# Shaping a nanobody against a ribonuclease H1 N-terminal domain protein

The target is a ribonuclease H1 N-terminal domain-containing protein from Eubacteriales, possibly just one domain of it.

Target sequence: MAKKKNWYAIWGSNGLGIYSTWKKAQESQRYLEMSNAKGFKVFSEAKCKALKEYNECSGDDFQGPVPINFTIRREHIDAIKKSGLSADAKIKVVFKDKEPNFEEVCV

Starting nanobody: QVQLQESGGGLVQAGGSLRLSCAASGTIDSIESTGWYRQAPGKERELVAGIFSDGSTIYADSVKSRFTISRDNAKNTVYLQMNSLKPEDTAVYYCAAFLDDEDSRQYWGQGTQVTVSS

The two are predicted to dock like this:
């Protein structure tokens, strides 16, 4: 039977994430305060929901970009804002000295 | 829609055991997973254990080997058996179910207090 959703948004007062499987999304809720979740067929809808809910809970005005299969929290969001990456950029997580960094995916 | 009712919390001495129950009612056929989460005062709410519709389970490293999640489909109830309890297990424990249906969202119980004394 085909799966009902393709993308799973999680969010909380301190961050958000978008996952391609529910199992990984649920495991990653450990990084979020007062977390909640919702599934979607379309990535842009998952992104829109996660950003809307995060901004409402936190009072932030973050528009992306948002990496896939990683939960970003306040410090990561601040770094992404400073990076100058476009809100619709596709980004990947690169670890340097055990710290996540965010880089645009080269086509 | 799903309603979740937790029970089984209480006060227990270190080294003791408790079994938490999470009874589900409503549109339960769509439940993809049920999980137990806990929140100690001043800390993040953390995932403790989860059980998926296919029977697979996940556990936080801090509770592995001491806690066991299980499901009784006839009673629509998920259990968390907590053995060898430690004071650091003291928290409010929440049951949550994720429904992979048209709504595709997470539903939460009210929470049950677990207090482990030394």
């Amino acid at each position: 039977m085909a799966k009902k959703k393709n993308w799973y948004a999680i969010w909380g007062s301190n961050g958000l994430g978008i996952y391609s499987t529910w199992k990984k999304a649920q495991e990653s809720q450990r990084y979020l305060e007062m977390s909640n979740a919702k599934g979607f067929k379309v990535f842009s809808e998952a992104k829109c929901k996660a950003l809307k809910e995060y901004n409402e809970c936190s009072g932030d005005d973050f528009q992306g970009p948002v990496p896939i299969n990683f939960t970003i929290r306040r410090e990561h969001i601040d770094a992404i804002k400073k990076s100058g990456l476009s809100a619709d950029a596709k980004i990947k997580v690169v670890f340097k000295d055990k710290e996540p960094n965010f880089e645009e995916v080269c086509v | 829609q799903v309603q979740l009712q937790e029970s089984g919390g209480g006060l227990v001495q270190a080294g003791g055991s408790l079994r938490l129950s999470c009874a589900a009612s409503g549109t339960i056929d769509s439940i993809e997973s049920t999980g137990w989460y806990r929140q100690a005062p001043g800390k993040e709410r953390e995932l403790v254990a989860g059980i998926f519709s296919d029977g697979s389970t996940i556990y936080a490293d801090s509770v592995k080997s001491r806690f066991t999640i299980s499901r009784d489909n006839a009673k629509n109830t998920v259990y968390l058996q907590m053995n060898s309890l430690k004071p650091e297990d003291t928290a409010v424990y929440y049951c949550a179910a994720f429904l992979d249906d048209e709504d595709s969202r997470q539903y939460w119980g009210q929470g049950t207090q677990v207090t482990v004394s030394s």

The site on the target combines a helical face (W22, K23, Q26, E27, Q29, R30), strand residues (Y8 and N36 to G39) and loops that include K4, K5 and E33 to S35. The nanobody meets it with all three CDRs and part of its framework.

All structures here, and the binding outcomes judged from them, are computed rather than measured. Numbering is sequential along each chain, not by an antibody scheme. Each trial makes substitutions in the incumbent, the best nanobody so far.

## 1. D101I and S104K

In CDR3, D101 grazes target K4 and K5, while S104 packs against target K5 and G39 and hydrogen-bonds to the G39 backbone. Predicted binding is greatly reduced, and no reliable pose emerges. A long, positive side chain may fit poorly beside target K5, although either substitution could be responsible.

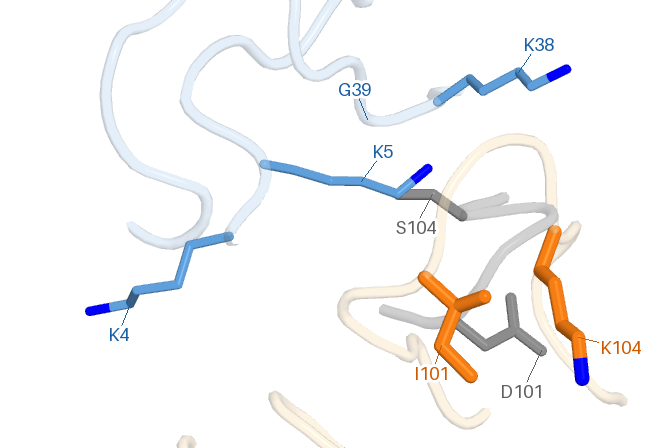
S104K and D101I near target K4, K5, K38 and G39, with old side chains gray, new ones orange and target residues blue. Only one of the repeated predictions is pictured each time, with dashes for its possible hydrogen bonds; some don't hold up in repeat predictions, and the text doesn't count them.

## 2. F52L and S56V

In CDR2, F52 rests on target W22 and K23, and S56 hydrogen-bonds to that lysine. The variant comes out behind in the prediction. Both new residues pack against K23, but the W22 contact and the hydrogen bond disappear, and either loss could matter.

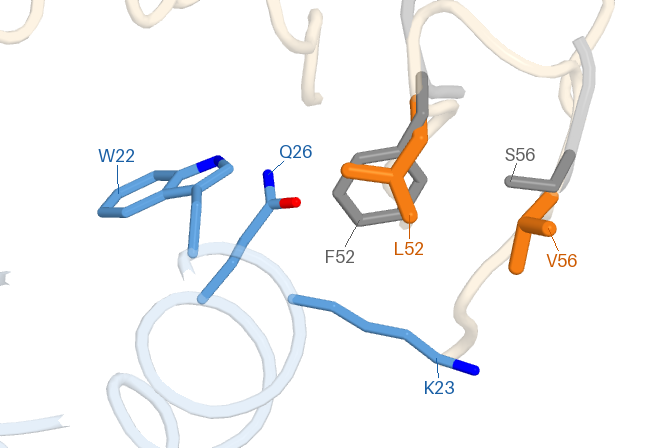
F52L and S56V with target W22, K23 and Q26.

## 3. F98I and D100S

F98 in CDR3 lies against target Y8 and W22, and D100 hydrogen-bonds to Y8. The pair is computed to be strongly unfavorable, leaving the nanobody's placement uncertain. Removing both an aromatic ring and a carboxylate plausibly loosens the hold around Y8.

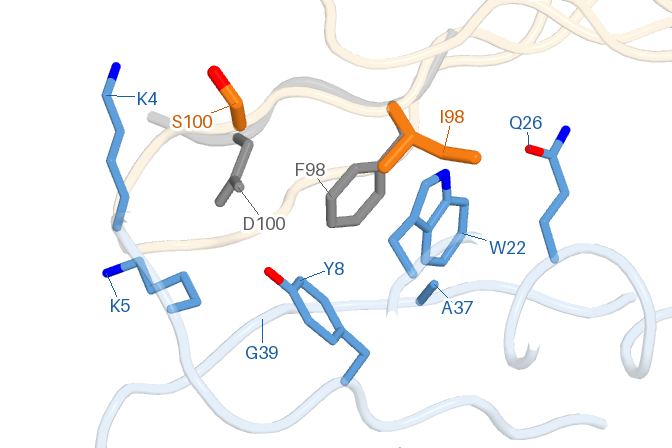
F98I and D100S overlaid on the earlier pose, near target Y8 and W22.

## 4. D100G

Here D100, the partner of target Y8, changes alone. The variant is predicted to bind more weakly. Glycine makes no lasting target contact, and binder R45 loses its hydrogen bond to the target S35 backbone. The aspartate probably helps anchor CDR3.

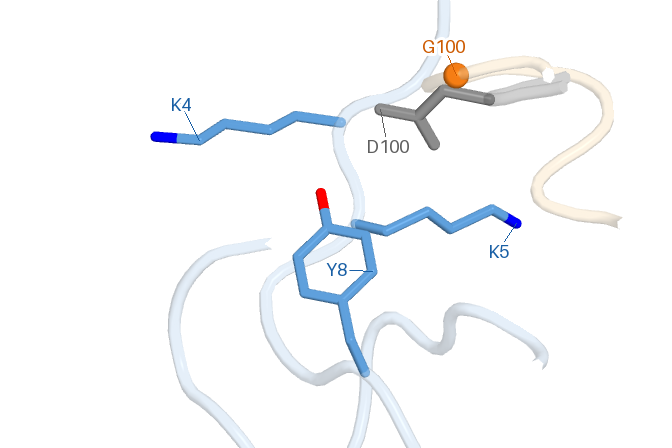
D100G with target K4, K5 and Y8.

## 5. L99K and Q106D

In CDR3, L99 has no persistent target contact, whereas Q106 touches target W22 and hydrogen-bonds to target Q29. This design falls far behind in the prediction, without a dependable pose. Burying a charge against W22 could be costly, or the lysine could disturb the loop.

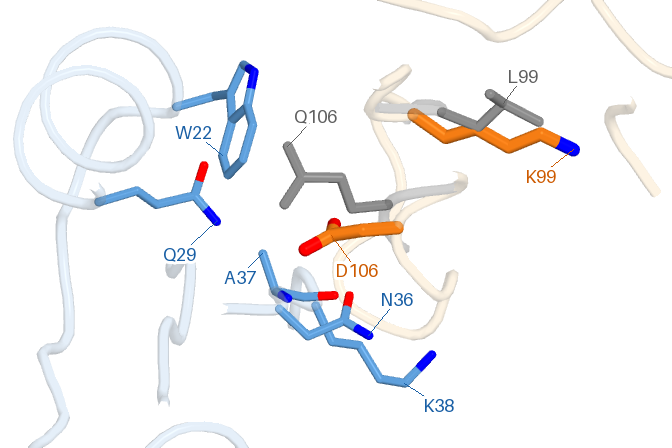
Q106D and L99K overlaid on the earlier pose, near target W22, Q29 and A37.

## 6. D103G

D103 in CDR3 hydrogen-bonds through its backbone to target K38. Predicted binding drops sharply, and the complex cannot be modelled with confidence. Glycine retains the atoms for that bond, so the likelier problem is added flexibility: a side chain can help hold the backbone in shape.

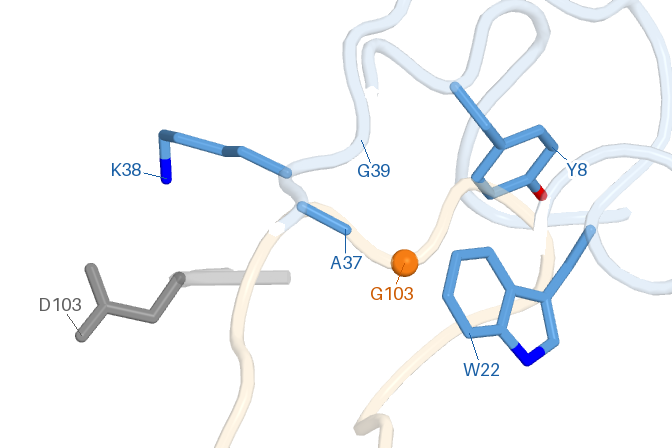
D103G overlaid on the earlier pose, near target A37, K38 and G39.

## 7. S104A

S104 sits against target K5 and G39, bonding to the G39 backbone through both its hydroxyl and its main chain. The variant is predicted to bind more tightly and becomes the incumbent. Alanine keeps the packing and the main-chain bond. Perhaps the hydroxyl's bond does not repay the cost of shedding water.

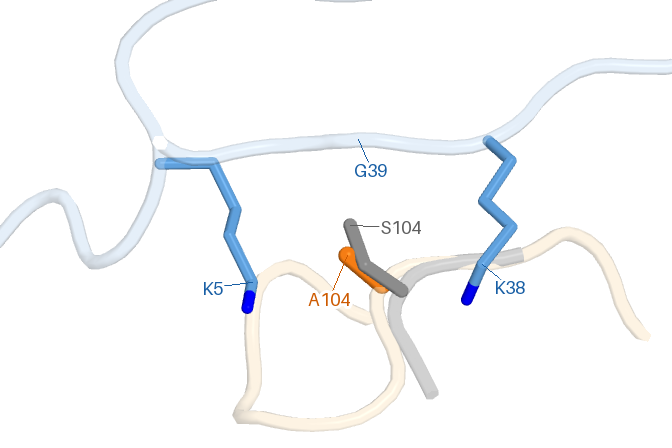
S104A with target K5, K38 and G39.

## 8. D101N and Q106L

D101 brushes target K5, while Q106 contacts target W22 and A37 and hydrogen-bonds to Q29. Predicted binding is improved, and both substitutions carry forward.

L106 gives up the bond but packs against target W22, N36 and A37, while N101 stays peripheral. Binder E44 gains a hydrogen bond to target S13, and binder R45 loses its bond to target S35. Leucine plausibly suits this nonpolar patch, though its contribution is not isolated.

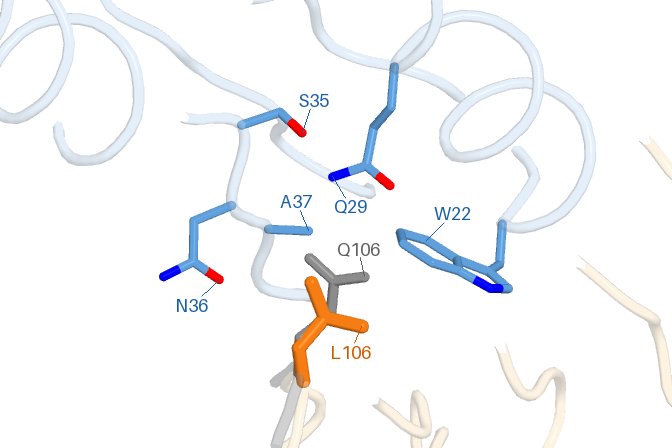
Q106L with target W22, Q29, N36 and A37.

## 9. E102S

E102 in CDR3 forms a salt bridge with target K4 and a backbone hydrogen bond to target K5. Predicted binding is essentially unchanged, so the incumbent stays. Serine preserves the backbone bond, and binder E32 now pairs with K4, which may compensate.

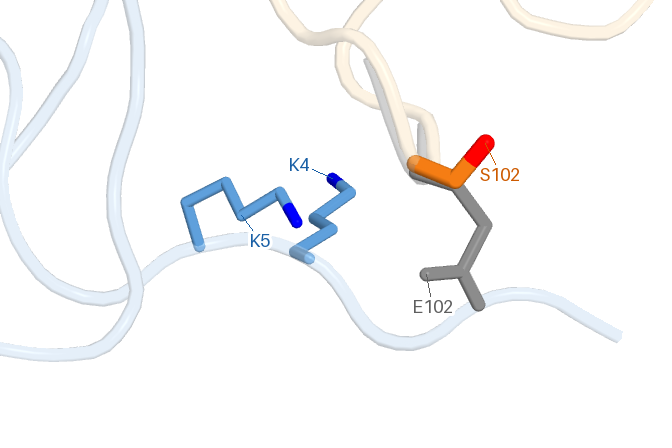
E102S with target K4 and K5.

## 10. E32L and D100W

E32 in CDR1 leans on target W22. D100 touches target K3 and Y8 and hydrogen-bonds to the latter. The combination is computed to be highly unfavorable and yields no trustworthy pose. Tryptophan may crowd Y8, but E32L could also contribute.

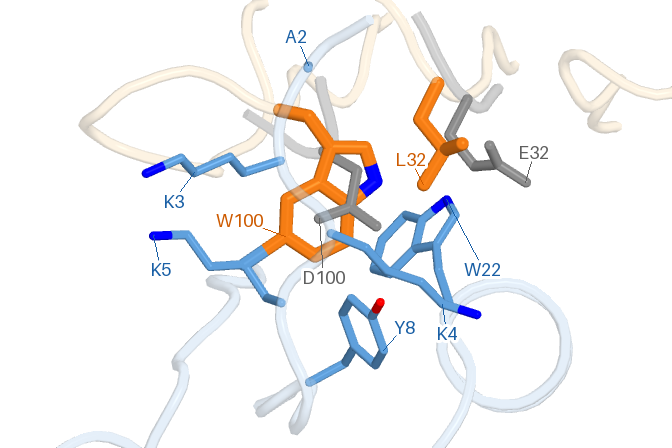
D100W and E32L with target K3, Y8 and W22.

## 11. S33I and D54F

S33 in CDR1 hydrogen-bonds to target W22 and Q26, and D54 in CDR2 forms a salt bridge with target K23. The variant is predicted to bind much more weakly, with no settled placement. Neither hydrophobic replacement can make those polar bonds, a likely source of the loss.

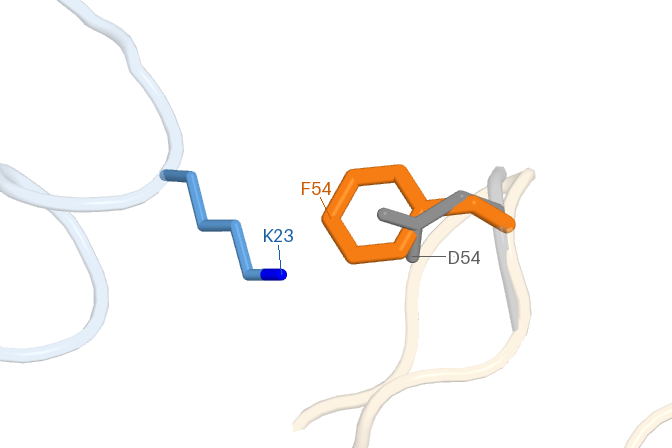
D54F overlaid on the earlier pose, beside target K23.

## 12. F98W and L106Q

F98 contacts target Y8 and W22, while L106 covers target W22, N36 and A37. The pair comes out far behind in the prediction.

W98 additionally reaches target A37 and K38, Q106 regains target Q29, and binder R45 regains target S35. However, binder E44, D54 and D100 lose their bonds to target S13, K23 and Y8, respectively. The larger ring may shift the nanobody, gaining local contact at the expense of the wider fit, although the reversion at 106 clouds the cause.

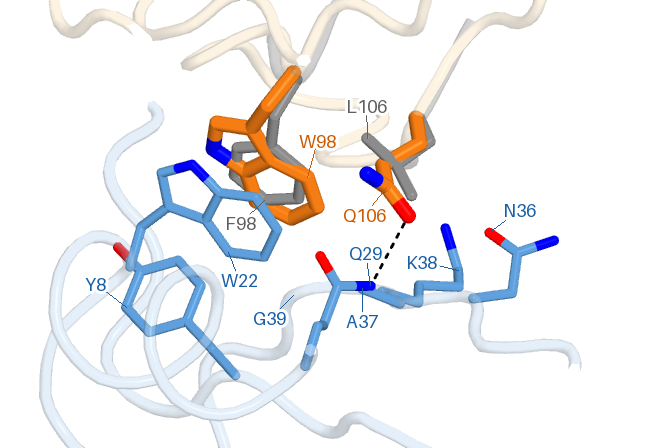
F98W and L106Q with target Y8, W22, Q29, A37 and K38.

## 13. D29F and N101H

D29 in CDR1 only skims target M1, as N101 does target K4 and K5. The prediction is about level, and neither substitution is kept. F29 meets target A2 and H101 remains marginal. Binder R45 recovers its bond to target S35 while binder D103 loses its backbone bond to target K38, changes that may cancel.

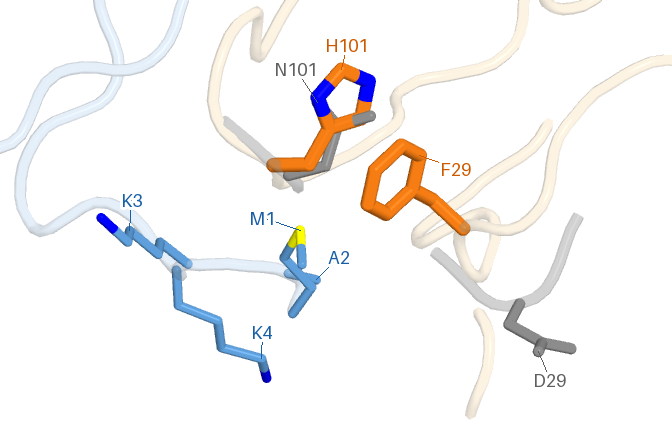
N101H and D29F with target M1, A2, K3 and K4.

## 14. F98W and D103Q

F98 adjoins target Y8 and W22, and D103 holds target K38 by a backbone bond and a salt bridge. Predicted binding is greatly reduced, and the pose is too uncertain to read. Tryptophan's bulk is again a suspect, though again it is not tested alone.

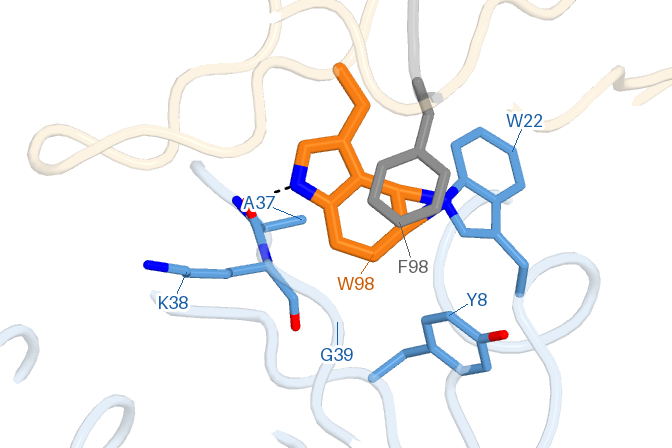
F98W with target Y8, W22 and K38.

## 15. Y59W

Y59 in CDR2 makes only glancing contact with target R30. The substitution is computed to be unfavorable. Tryptophan touches R30 just as lightly, so the contacts do not explain the result.

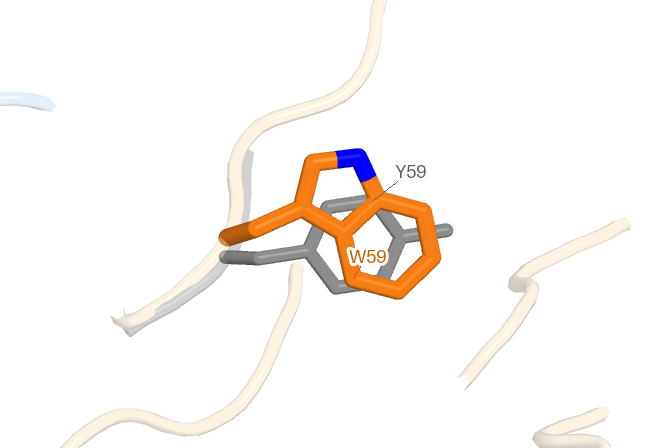
Y59W, with no target residue close enough to draw.

## 16. N101D and L106W

N101 lies at the fringe of target K4 and K5, and L106 nestles against target W22, N36 and A37. Much weaker binding is predicted, with no convincing pose. Tryptophan may be too large for the space leucine fills, although restoring the charge at 101 may also matter.

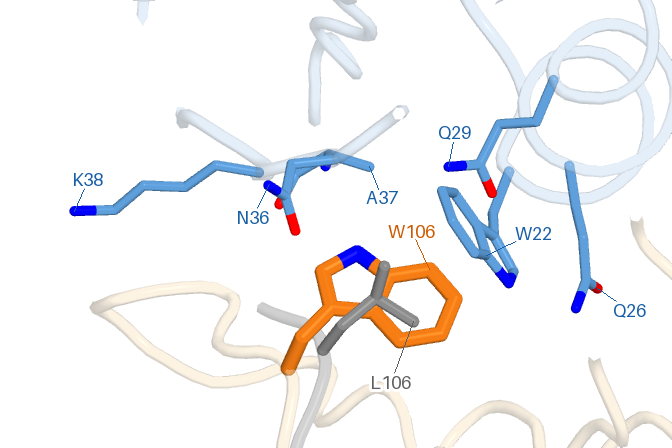
L106W with target W22, Q29, N36 and A37.

## 17. F98L

F98, against target Y8 and W22, now changes alone. Predicted binding falls steeply, and no clear binding arrangement emerges. Since leucine is also hydrophobic, these aromatic neighbors appear to need the flat ring of phenylalanine.

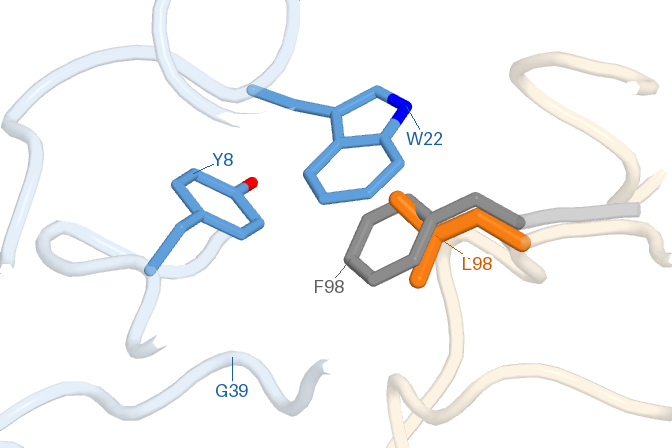
F98L with target Y8, W22 and G39.

## 18. S56D and D103L

S56 hydrogen-bonds to target K23, while D103 makes a backbone bond and a salt bridge to target K38. The pair comes out ahead in the prediction and is carried forward.

D56 packs against K23 and forms a salt bridge with it. L103 loses its salt bridge but keeps the backbone bond, suggesting that charge is dispensable there. A second carboxylate at K23, alongside binder D54, may explain the gain, but neither substitution is isolated.

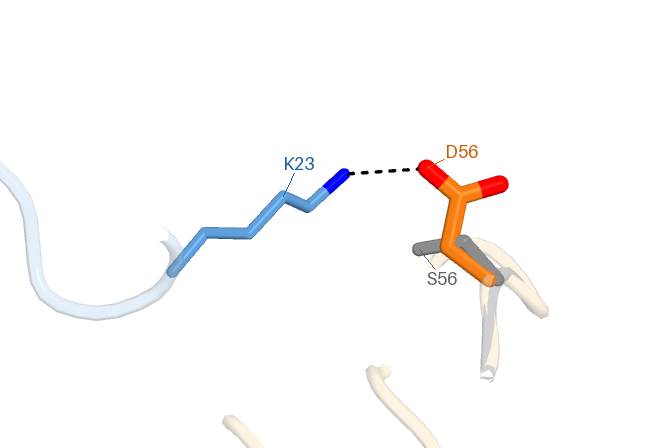
S56D with target K23.

## 19. D56N and N101Q

D56 packs and pairs its charge with target K23, and N101 lightly touches target K5. Predicted binding is reduced by a wide margin, so the incumbent stands. N56 keeps the packing without the salt bridge, Q101 reaches target A2, and binder L103 loses its backbone bond to target K38. Both the lost charge and a shifted CDR3 could contribute.

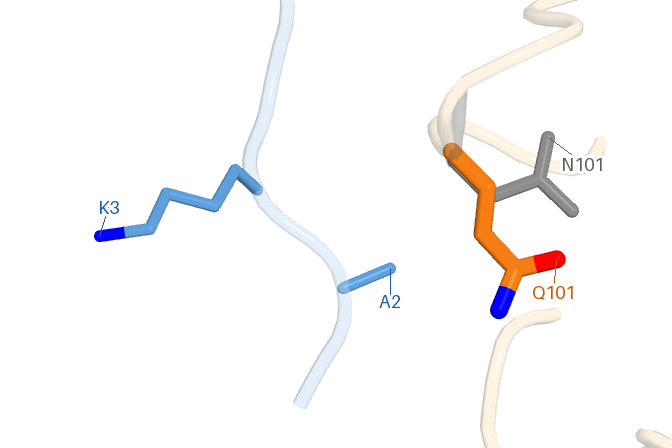
N101Q with target A2 and K3.

## What the predictions favor

The best design comes from trial 18 and carries S56D, D101N, D103L, S104A and Q106L. Its interface is modelled with confidence, and it is predicted to bind far more tightly than the starting nanobody.

Final nanobody: QVQLQESGGGLVQAGGSLRLSCAASGTIDSIESTGWYRQAPGKERELVAGIFSDGDTIYADSVKSRFTISRDNAKNTVYLQMNSLKPEDTAVYYCAAFLDNELARLYWGQGTQVTVSS

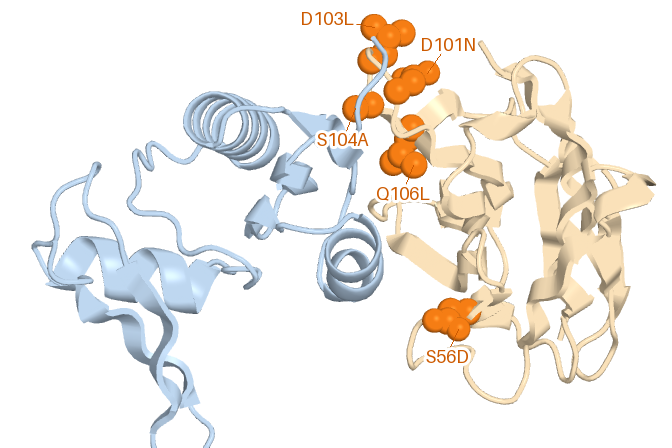
The final complex, with the target pale blue, the binder pale orange and side chains that differ from the start as orange spheres.

The predictions favor closely fitted packing around target W22 and Y8. Phenylalanine at binder position 98 has the clearest support, with F52 and a medium-sized hydrophobe at 106 supported by paired substitutions. Polar contacts surround this core: binder D100 bonds to target Y8, binder S33 and Y37 bond to the helix, and carboxylates at 54 and 56 meet target K23.

Binder positions 102 to 104 hold target K5, K38 and G39 largely through the main chain. Charge appears optional at 102 and 103, while 104 suits a small alanine.

The predictions argue against glycine at 100 or 103, leucine at 98 and tryptophan at 59. Paired substitutions also suggest avoiding tryptophan at 98, 100 or 106, new charges at 104 or 106, and hydrophobic replacements at 33, 54 or 56.